User: What chemical problem does this site on the anti-sigma factor antagonist from Kibdelosporangium phytohabitans pose for an antibody Fv?

The target: MKQLLRIAAGQVRAAWVLSVAGEIDLSTVDQLDKAVVAAVNEAAGGLVVLDLTEVTFLSSNGMASLLQGNELAATAGIDVRVVVAASGAVRRALEITGLMEFLAIYPTLSDALTL

The starting design: VH: QVQLQQSGPEVVKPGASVKMSCKASGYTFTDYAMHWVRQKPGQGLDWIGYIDPEDGSTDYDEKFKGKATLTSDTSTSTAYMELSSLRSEDTAVYYCARNMSKFGTRDSLYYWGQGTLVTVSS VL: DIVMTQSPDSLAVSLGERVTMNCKSSQSLLDEEFEMNALAWYQQKPGQSPKLLIYWLVIRYSGVPDRFSGSGSGTDFTLTISSVQAEDVAVYYCQQFGSGLTFGGGTKLEIK

Here is the predicted structure of the unmutated complex.
Amino acid sequence: MKQLLRIAAGQVRAAWVLSVAGEIDLSTVDQLDKAVVAAVNEAAGGLVVLDLTEVTFLSSNGMASLLQGNELAATAGIDVRVVVAASGAVRRALEITGLMEFLAIYPTLSDALTL
Amino acid sequence: QVQLQQSGPEVVKPGASVKMSCKASGYTFTDYAMHWVRQKPGQGLDWIGYIDPEDGSTDYDEKFKGKATLTSDTSTSTAYMELSSLRSEDTAVYYCARNMSKFGTRDSLYYWGQGTLVTVSS
Amino acid sequence: DIVMTQSPDSLAVSLGERVTMNCKSSQSLLDEEFEMNALAWYQQKPGQSPKLLIYWLVIRYSGVPDRFSGSGSGTDFTLTISSVQAEDVAVYYCQQFGSGLTFGGGTKLEIK
């Protein structure tokens, strides 16, 4: 079977980075949820970065998951930064749902890693 | 904090007009459409229409065309609704409510005013 | 115009019970550009303004308890409260925003 969602995790400077590629929808969102929980537990430096620049589709279930993950991290005292390209389908989805106002969005991984 | 403060209750006679206000604070007024919703006593919610304060454009549900007129004043961050030719069946609470997002005018409504009671009685 | 029909009109449950309520639209609410359903749920307690609970079918807004969830597709939608609490006594409205805005007639939730 082709894997619709791929998630890689690792430390980059002071941040625990999740690099996400593929489609975030109802069939894959549990995989994202688990990865975010794990990232919050691993983020000894208090920062998680969700790099969504390789995400090709983000459903409403995916956006609900992002908001929930952000709240989970905040409860644990962990900052979350989300990387989304300056244009494209994922950014438009975040714009129409109003999540741009509630998530810390950065156009590049480099920007998200800058203190 | 986003706050929508509506004008106080109105008691008017049939045939009169009333103009109510919704003063916005805590955000950039021109960035979001403002919607109006009617709730008759003991009944559900009826969407009236919206105004986009950036350019003054409006849209109305068909049953409110000719009844409601939506305007705004960007210098005071205030949206207005005027209801004309009032009848007893127009007695209701009228809410203003802001779009969730900056993009588009079709949206869910996150921030609500406290409502303005309009009573139409002889 | 999209007609929104809610059922039941009212229900009464015991504290801690799971509650479901339904909303049907006369047309599909699927937005083809975003592949998301343009549906929201609101809670209104007596004497208060409506409060948004869920939008785009499944997105629970910040501060809304996780016992509230939305589901469905196309024209058939469900709000679920997994374990009803006393503060959940209210009327619940669905709302479409795919073509204009239309509210359902509401479902009143009571504790028996």

Model: The site is mostly helical and mixes nonpolar side chains with charged ones. A binder has to cover the greasy parts while leaving the polar groups access to water or a partner. Every structure and outcome here is computed rather than measured. Numbering is sequential along each chain, with no antibody scheme, and the parent sequence means the best design so far.

User: Light-chain Phe34 touches target Arg92, Ala93 and Ile96, Met36 touches target Ser60, Met63 and Thr97, and Tyr61 meets target Phe102. Where does light-chain F34Y/M36L/Y61S land relative to the parent sequence?

Model: On par in the prediction, so the parent sequence stays. Tyr34 loses target Ala93, Leu36 keeps only Ser60, and Ser61 has no steady partner. Light-chain Tyr55 trades target Thr97 for Leu99, while heavy-chain Met100 and Tyr110 pick up target Phe102. These gains may offset the losses.

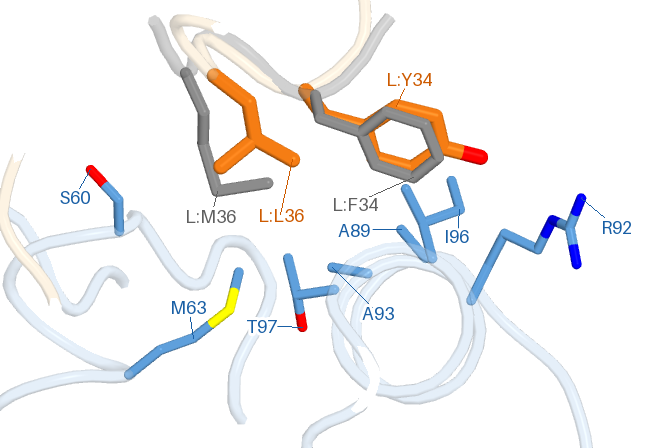
Light-chain M36L and F34Y near target Ser60, Met63, Arg92 and Ile96, with old side chains gray, new ones orange and target residues blue. Throughout, dashed lines are the polar contacts of just the one model drawn; the discussion ignores those that don't recur across predictions.

User: Heavy-chain Lys102 has no steady contact, heavy-chain Phe103 rests against target Glu95, and light-chain Arg60 grazes target Leu67 and Gln68. Does heavy-chain K102Y/F103W with light-chain R60K help, hurt or do neither?

Model: It hurts predicted binding and is dropped. Neither new ring finds a steady partner, Lys60 only brushes target Leu67, and light-chain Tyr55 loses its hydrogen bond to the target Thr97 backbone. The added bulk seems to buy no packing, though no single change can be blamed.

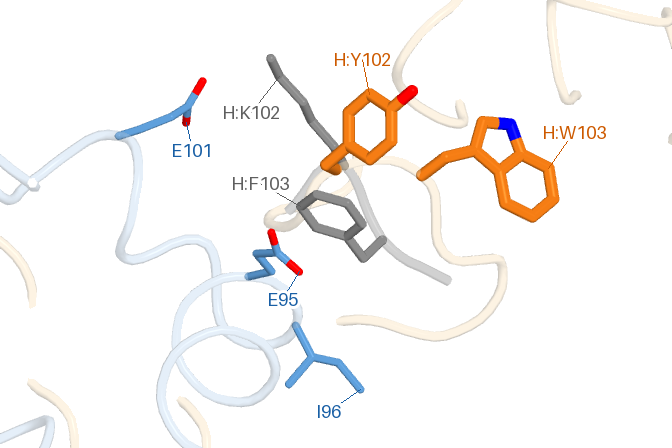
Heavy-chain F103W and K102Y with target Glu95, Ile96 and Glu101.

User: Consider heavy-chain N99I, where the asparagine makes no steady target contact. Does it raise, lower or preserve binding?

Model: It preserves predicted binding, and the parent sequence stands. Isoleucine makes no steady contact either, so its greasy side chain presumably has no target surface to cover.

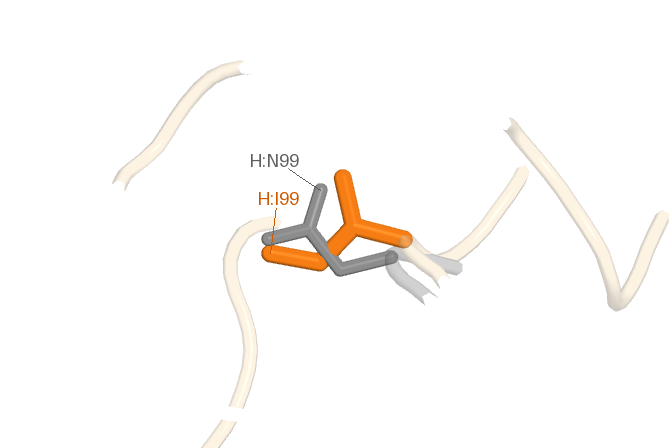
Heavy-chain N99I, with no target residue close enough to draw.

User: Heavy-chain Phe103 touches target Glu95, while heavy-chain Tyr110 and light-chain Ser99 have no steady partners. Does heavy-chain F103Y/Y110L with light-chain S99G make the binder stick better?

Model: Yes, modelled binding improves, and this mutant becomes the parent sequence. Tyr103 keeps target Glu95 and Gly99 stays out of contact. Heavy-chain Leu110 and Met100 now both meet target Phe102. Covering that nonpolar ring is a plausible reason, but the three changes share the credit.

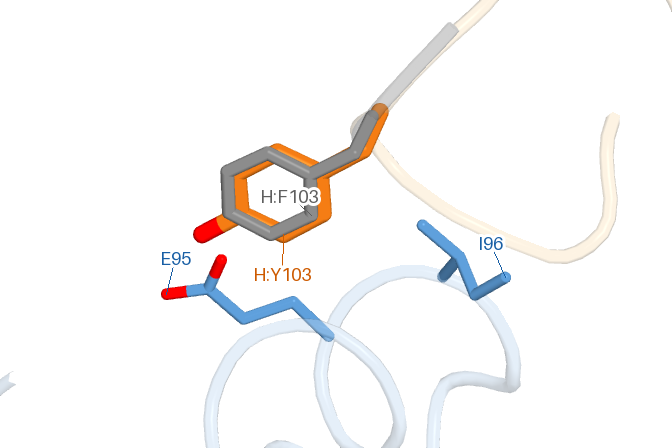
Heavy-chain F103Y beside target Glu95 and Ile96.

User: Light-chain Met36 now touches target Ser60, Met63, Ile96 and Thr97. Where does M36L alone land?

Model: Far below the parent sequence in the prediction, so methionine stays. Leucine keeps three partners but misses target Thr97. Light-chain Tyr55 loses both its packing and its hydrogen bond there, and heavy-chain Ser101 stops packing against target Ile96. A shorter, branched side chain probably cannot follow the path of flexible methionine.

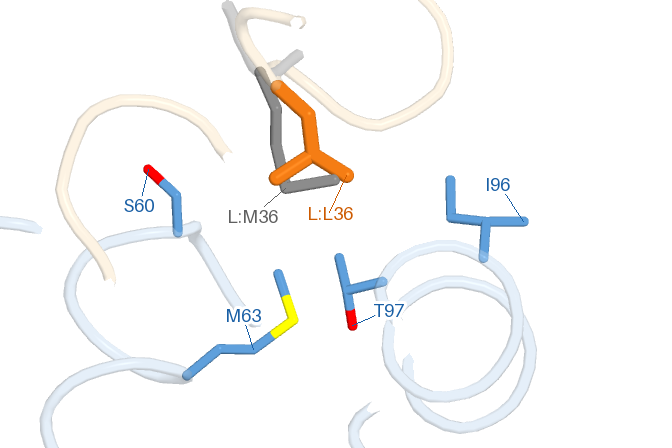
Light-chain M36L among target Ser60, Met63, Ile96 and Thr97.

User: Light-chain Glu33 grazes target Arg92, Phe34 covers target Arg92, Ala93 and Ile96, and Val58 meets target Ser60 and Asn61. How do you rate light-chain E33F/F34Y/V58A?

Model: It hurts badly in the prediction and is discarded. The binder cannot be placed reliably, so there are no new contacts to read. Removing an acid near target Arg92 and shrinking the valine could both cost something, but that is conjecture.

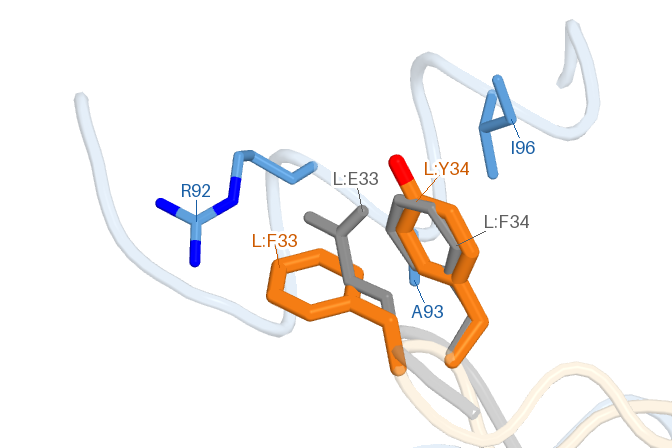
Light-chain F34Y and E33F with target Arg92, Ala93 and Ile96.

User: Heavy-chain Tyr32 brushes target Glu101, light-chain Glu35 touches target Phe57, and light-chain Tyr61 meets target Phe102. What does heavy-chain Y32M with light-chain E35F/Y61F do to binding?

Model: It raises predicted binding, and all three changes carry forward. Met32 still only brushes target Glu101, Phe35 has no steady partner, and Phe61 keeps target Phe102. Heavy-chain Arg98 replaces heavy-chain Lys102 in a salt bridge with target Glu101. Heavy-chain Tyr103 adds target Ile96, and the light-chain Gly63 backbone hydrogen bonds to target Glu71, though heavy-chain Met100 loosens from target Phe102. The benefit may come from this wider resettling.

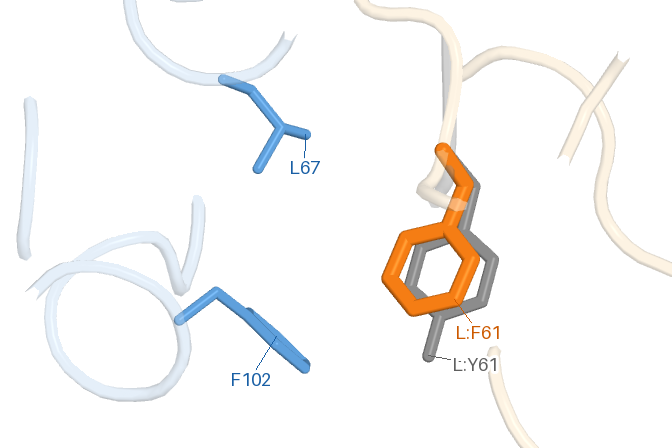
Light-chain Y61F beside target Leu67 and Phe102.

User: Heavy-chain Met32 skims target Glu101, heavy-chain Ser57 has no steady contact, and light-chain Phe61 lies against target Phe102. Does heavy-chain M32Y/S57E with light-chain F61S improve the grip?

Model: No, computed binding worsens, and the parent sequence holds. Tyr32 only skims target Glu101, and Glu57 and Ser61 find no steady partners. The target Glu101 salt bridge returns to heavy-chain Lys102, and light-chain Ser62 and Gly63 lose their hydrogen bonds to target Glu71. Losing the ring may loosen this loop, although the earlier mutant carrying Ser61 held level.

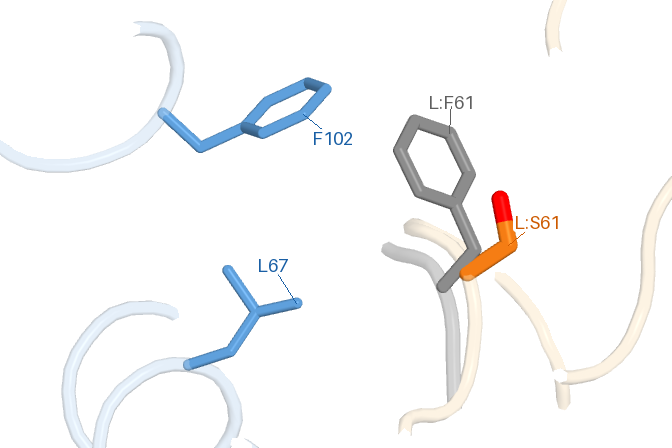
Light-chain F61S with target Leu67 and Phe102.

User: Heavy-chain Met100 grazes target Thr97, Glu101 and Phe102, heavy-chain Tyr103 touches target Glu95 and Ile96, and light-chain Phe61 meets target Phe102. Where does heavy-chain M100L/Y103W with light-chain F61Y land?

Model: Below the parent sequence, by prediction, so it is set aside. Both new rings keep their partners, and Leu100 just brushes target Thr97 and Gly98. The clearest loss is the salt bridge from heavy-chain Arg98 to target Glu101, which may explain the decline without revealing which change causes it.

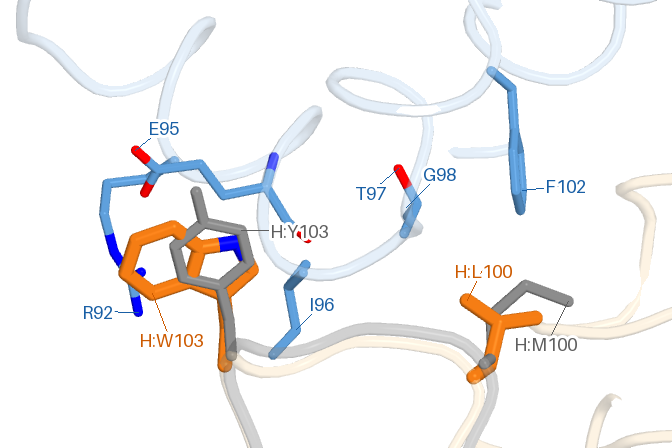
Heavy-chain Y103W and M100L near target Glu95, Ile96, Thr97, Gly98 and Phe102.

User: Light-chain Ser62 hydrogen bonds to target Glu71. Is S62M helpful, harmful or neutral?

Model: Helpful in the prediction, and it joins the parent sequence. Methionine gives up the hydrogen bond and reaches target Leu67 and Phe102. Burying those nonpolar side chains probably pays more than a surface hydrogen bond that competes with water. Here the credit belongs to one change.

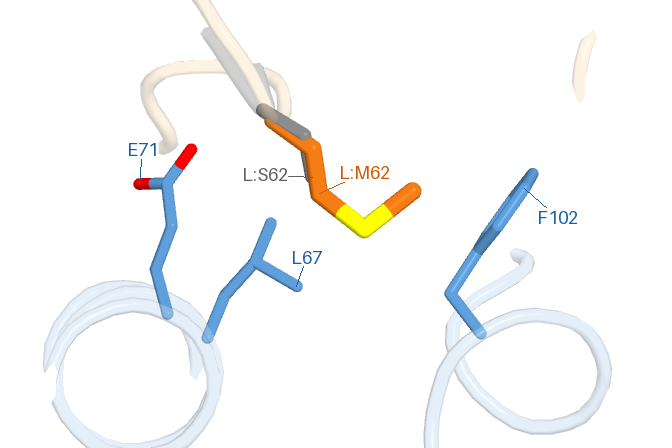
Light-chain S62M with target Leu67, Glu71 and Phe102.

User: Heavy-chain Leu110 and light-chain Phe61 both touch target Phe102, and light-chain Val58 meets target Ser60 and Asn61. How does heavy-chain L110E with light-chain V58L/F61K affect binding?

Model: It lowers predicted binding sharply and is not kept. No trustworthy arrangement of the complex emerges. Putting two charges against a hydrophobic ring is likely costly, and the larger Leu58 could also crowd its site.

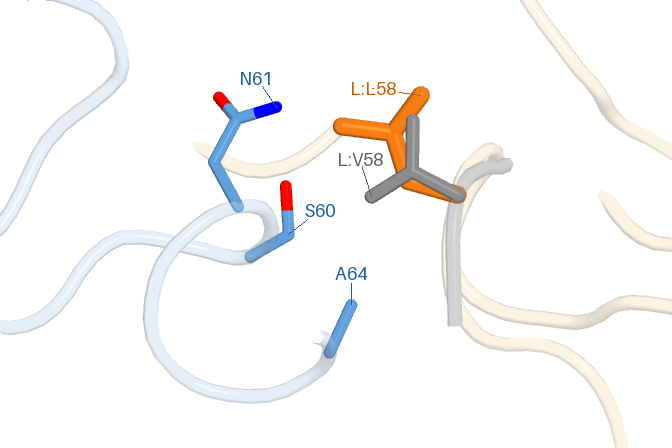
Light-chain V58L near target Ser60, Asn61 and Ala64.

User: In the current parent sequence, light-chain Met36 touches target Ser60, Met63 and Thr97. Does M36L make this version stick better?

Model: No, predicted binding is worse, so methionine remains. Leucine touches target Ile96 instead of Thr97, and light-chain Phe34 loses target Ala93. The drop is milder than before, but again suggests that shape matters here as well as greasiness.

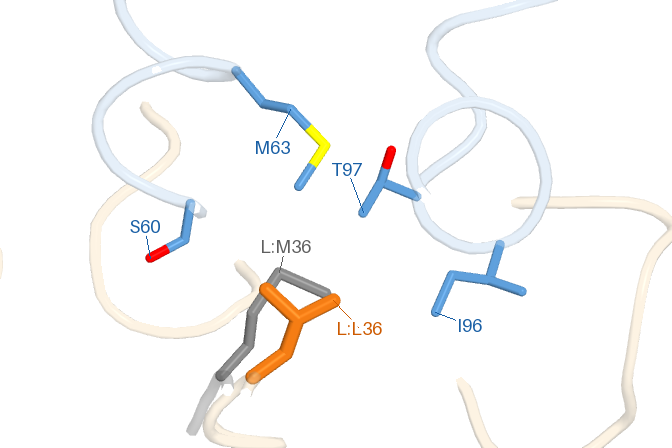
Light-chain M36L with target Ser60, Met63, Ile96 and Thr97.

User: Heavy-chain Ser101 hydrogen bonds to the target Ile96 backbone. Light-chain Met36 touches target Ser60, Met63 and Thr97, and light-chain Ile59 touches target Ala64 and Thr97. Where does heavy-chain S101D with light-chain M36N/I59V land?

Model: Far below in the prediction, leaving the parent sequence in place. The modelled position is too uncertain to assign contacts. Aspartate normally cannot donate a hydrogen bond as serine does, and both light-chain changes remove nonpolar bulk around target Thr97. Any of these could contribute.

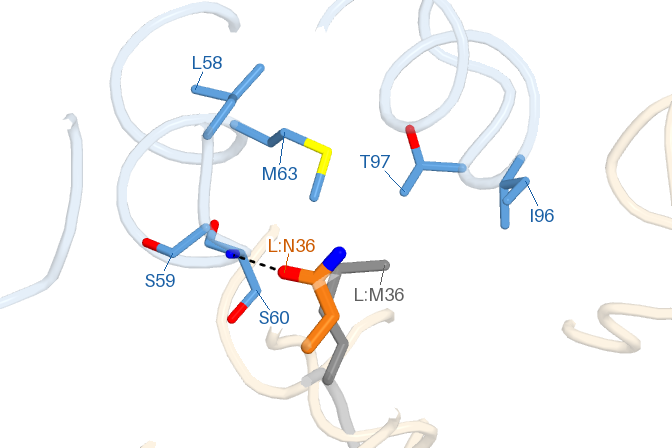
Light-chain M36N near target Ser60, Met63, Ile96 and Thr97.

User: Light-chain Glu33 forms a salt bridge with target Arg92, Trp56 rests on target Thr97, and Phe61 meets target Phe102. How do you rate light-chain E33Q/W56R/F61I?

Model: It hurts computed binding and is dropped. Gln33 and Ile61 have no steady partners, and Arg56 only grazes target Ser60, Ile96 and Thr97. Nearby contacts shuffle, with light-chain Ile59 leaving target Thr97 for Ser60 and Leu99. That apparently fails to repay the loss of a charge pair and two rings.

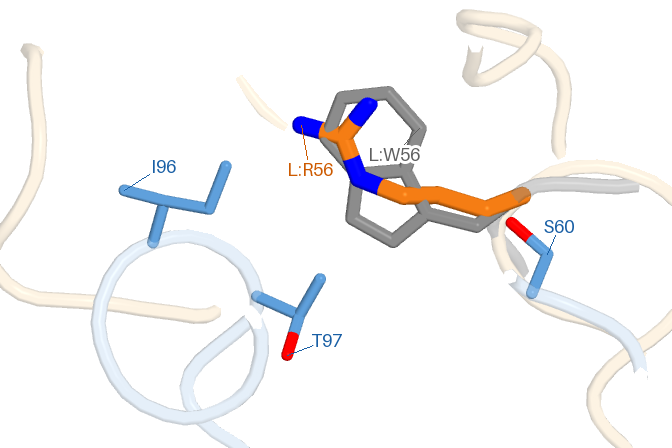
Light-chain W56R with target Ser60, Ile96 and Thr97.

User: Light-chain Phe34 covers target Arg92, Ala93 and Ile96, Met36 covers target Ser60, Met63 and Thr97, and Met62 covers target Leu67 and Phe102. Does light-chain F34Y/M36L/M62S raise, lower or preserve binding?

Model: It lowers predicted binding greatly and is not adopted. Tyr34 gains a hydrogen bond to target Arg92 but loses Ala93. Leu36 touches only target Ser60 and Ile96, and Ser62 merely brushes target Glu71. Each methionine outperforms its replacement when compared alone, so losing both likely outweighs the new bond.

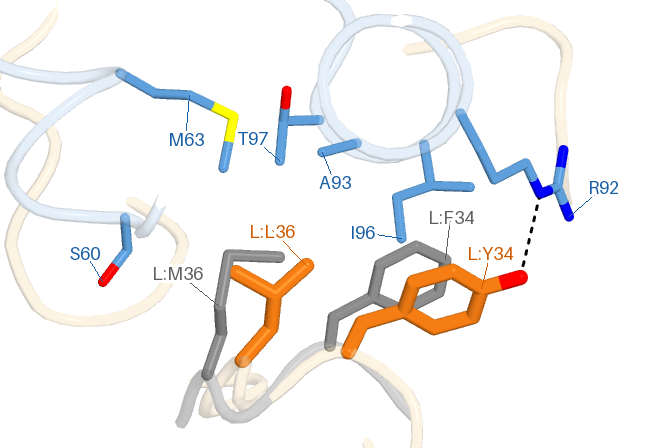
Light-chain M36L and F34Y near target Ser60, Met63, Arg92, Ala93, Ile96 and Thr97.

User: Which design is best overall?

Model: The mutant that adds S62M, which has a confidently modelled interface and is predicted to bind far better than the start. It carries heavy-chain Y32M/F103Y/Y110L and light-chain E35F/Y61F/S62M/S99G.

Its sequence: VH: QVQLQQSGPEVVKPGASVKMSCKASGYTFTDMAMHWVRQKPGQGLDWIGYIDPEDGSTDYDEKFKGKATLTSDTSTSTAYMELSSLRSEDTAVYYCARNMSKYGTRDSLLYWGQGTLVTVSS VL: DIVMTQSPDSLAVSLGERVTMNCKSSQSLLDEEFFMNALAWYQQKPGQSPKLLIYWLVIRFMGVPDRFSGSGSGTDFTLTISSVQAEDVAVYYCQQFGGGLTFGGGTKLEIK

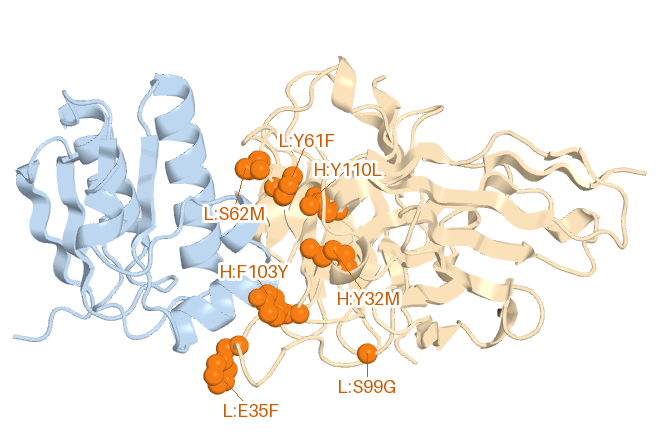
The whole final complex, with the target pale blue, the binder pale orange and side chains that differ from the start as orange spheres.

User: What does this target want from a binder?

Model: The predictions favor nonpolar cover on two patches. Target Phe102 takes heavy-chain Leu110 and light-chain Phe61 and Met62, the last also reaching target Leu67. The surface around target Ile96 and Thr97 takes rings at heavy-chain Tyr103 and light-chain Phe34, Tyr55 and Trp56, along with light-chain Met36 and Ile59. Light-chain Val58 sits compactly against target Ser60 and Asn61. The firmest evidence is for long, flexible methionine at light-chain 36 and 62.

The favored design also matches polar groups. Heavy-chain Arg98 pairs with target Glu101, and light-chain Glu33 with target Arg92. Heavy-chain Ser101 and light-chain Tyr55 hydrogen bond to the target backbone at Ile96 and Thr97, and the light-chain Gly63 backbone to target Glu71.

The predictions argue against leucine at light-chain 36 and serine at light-chain 62. Less certainly, since these changes come in groups, they disfavor charges beside target Phe102, tryptophan at heavy-chain 103, and giving up the salt bridges or backbone hydrogen bonds.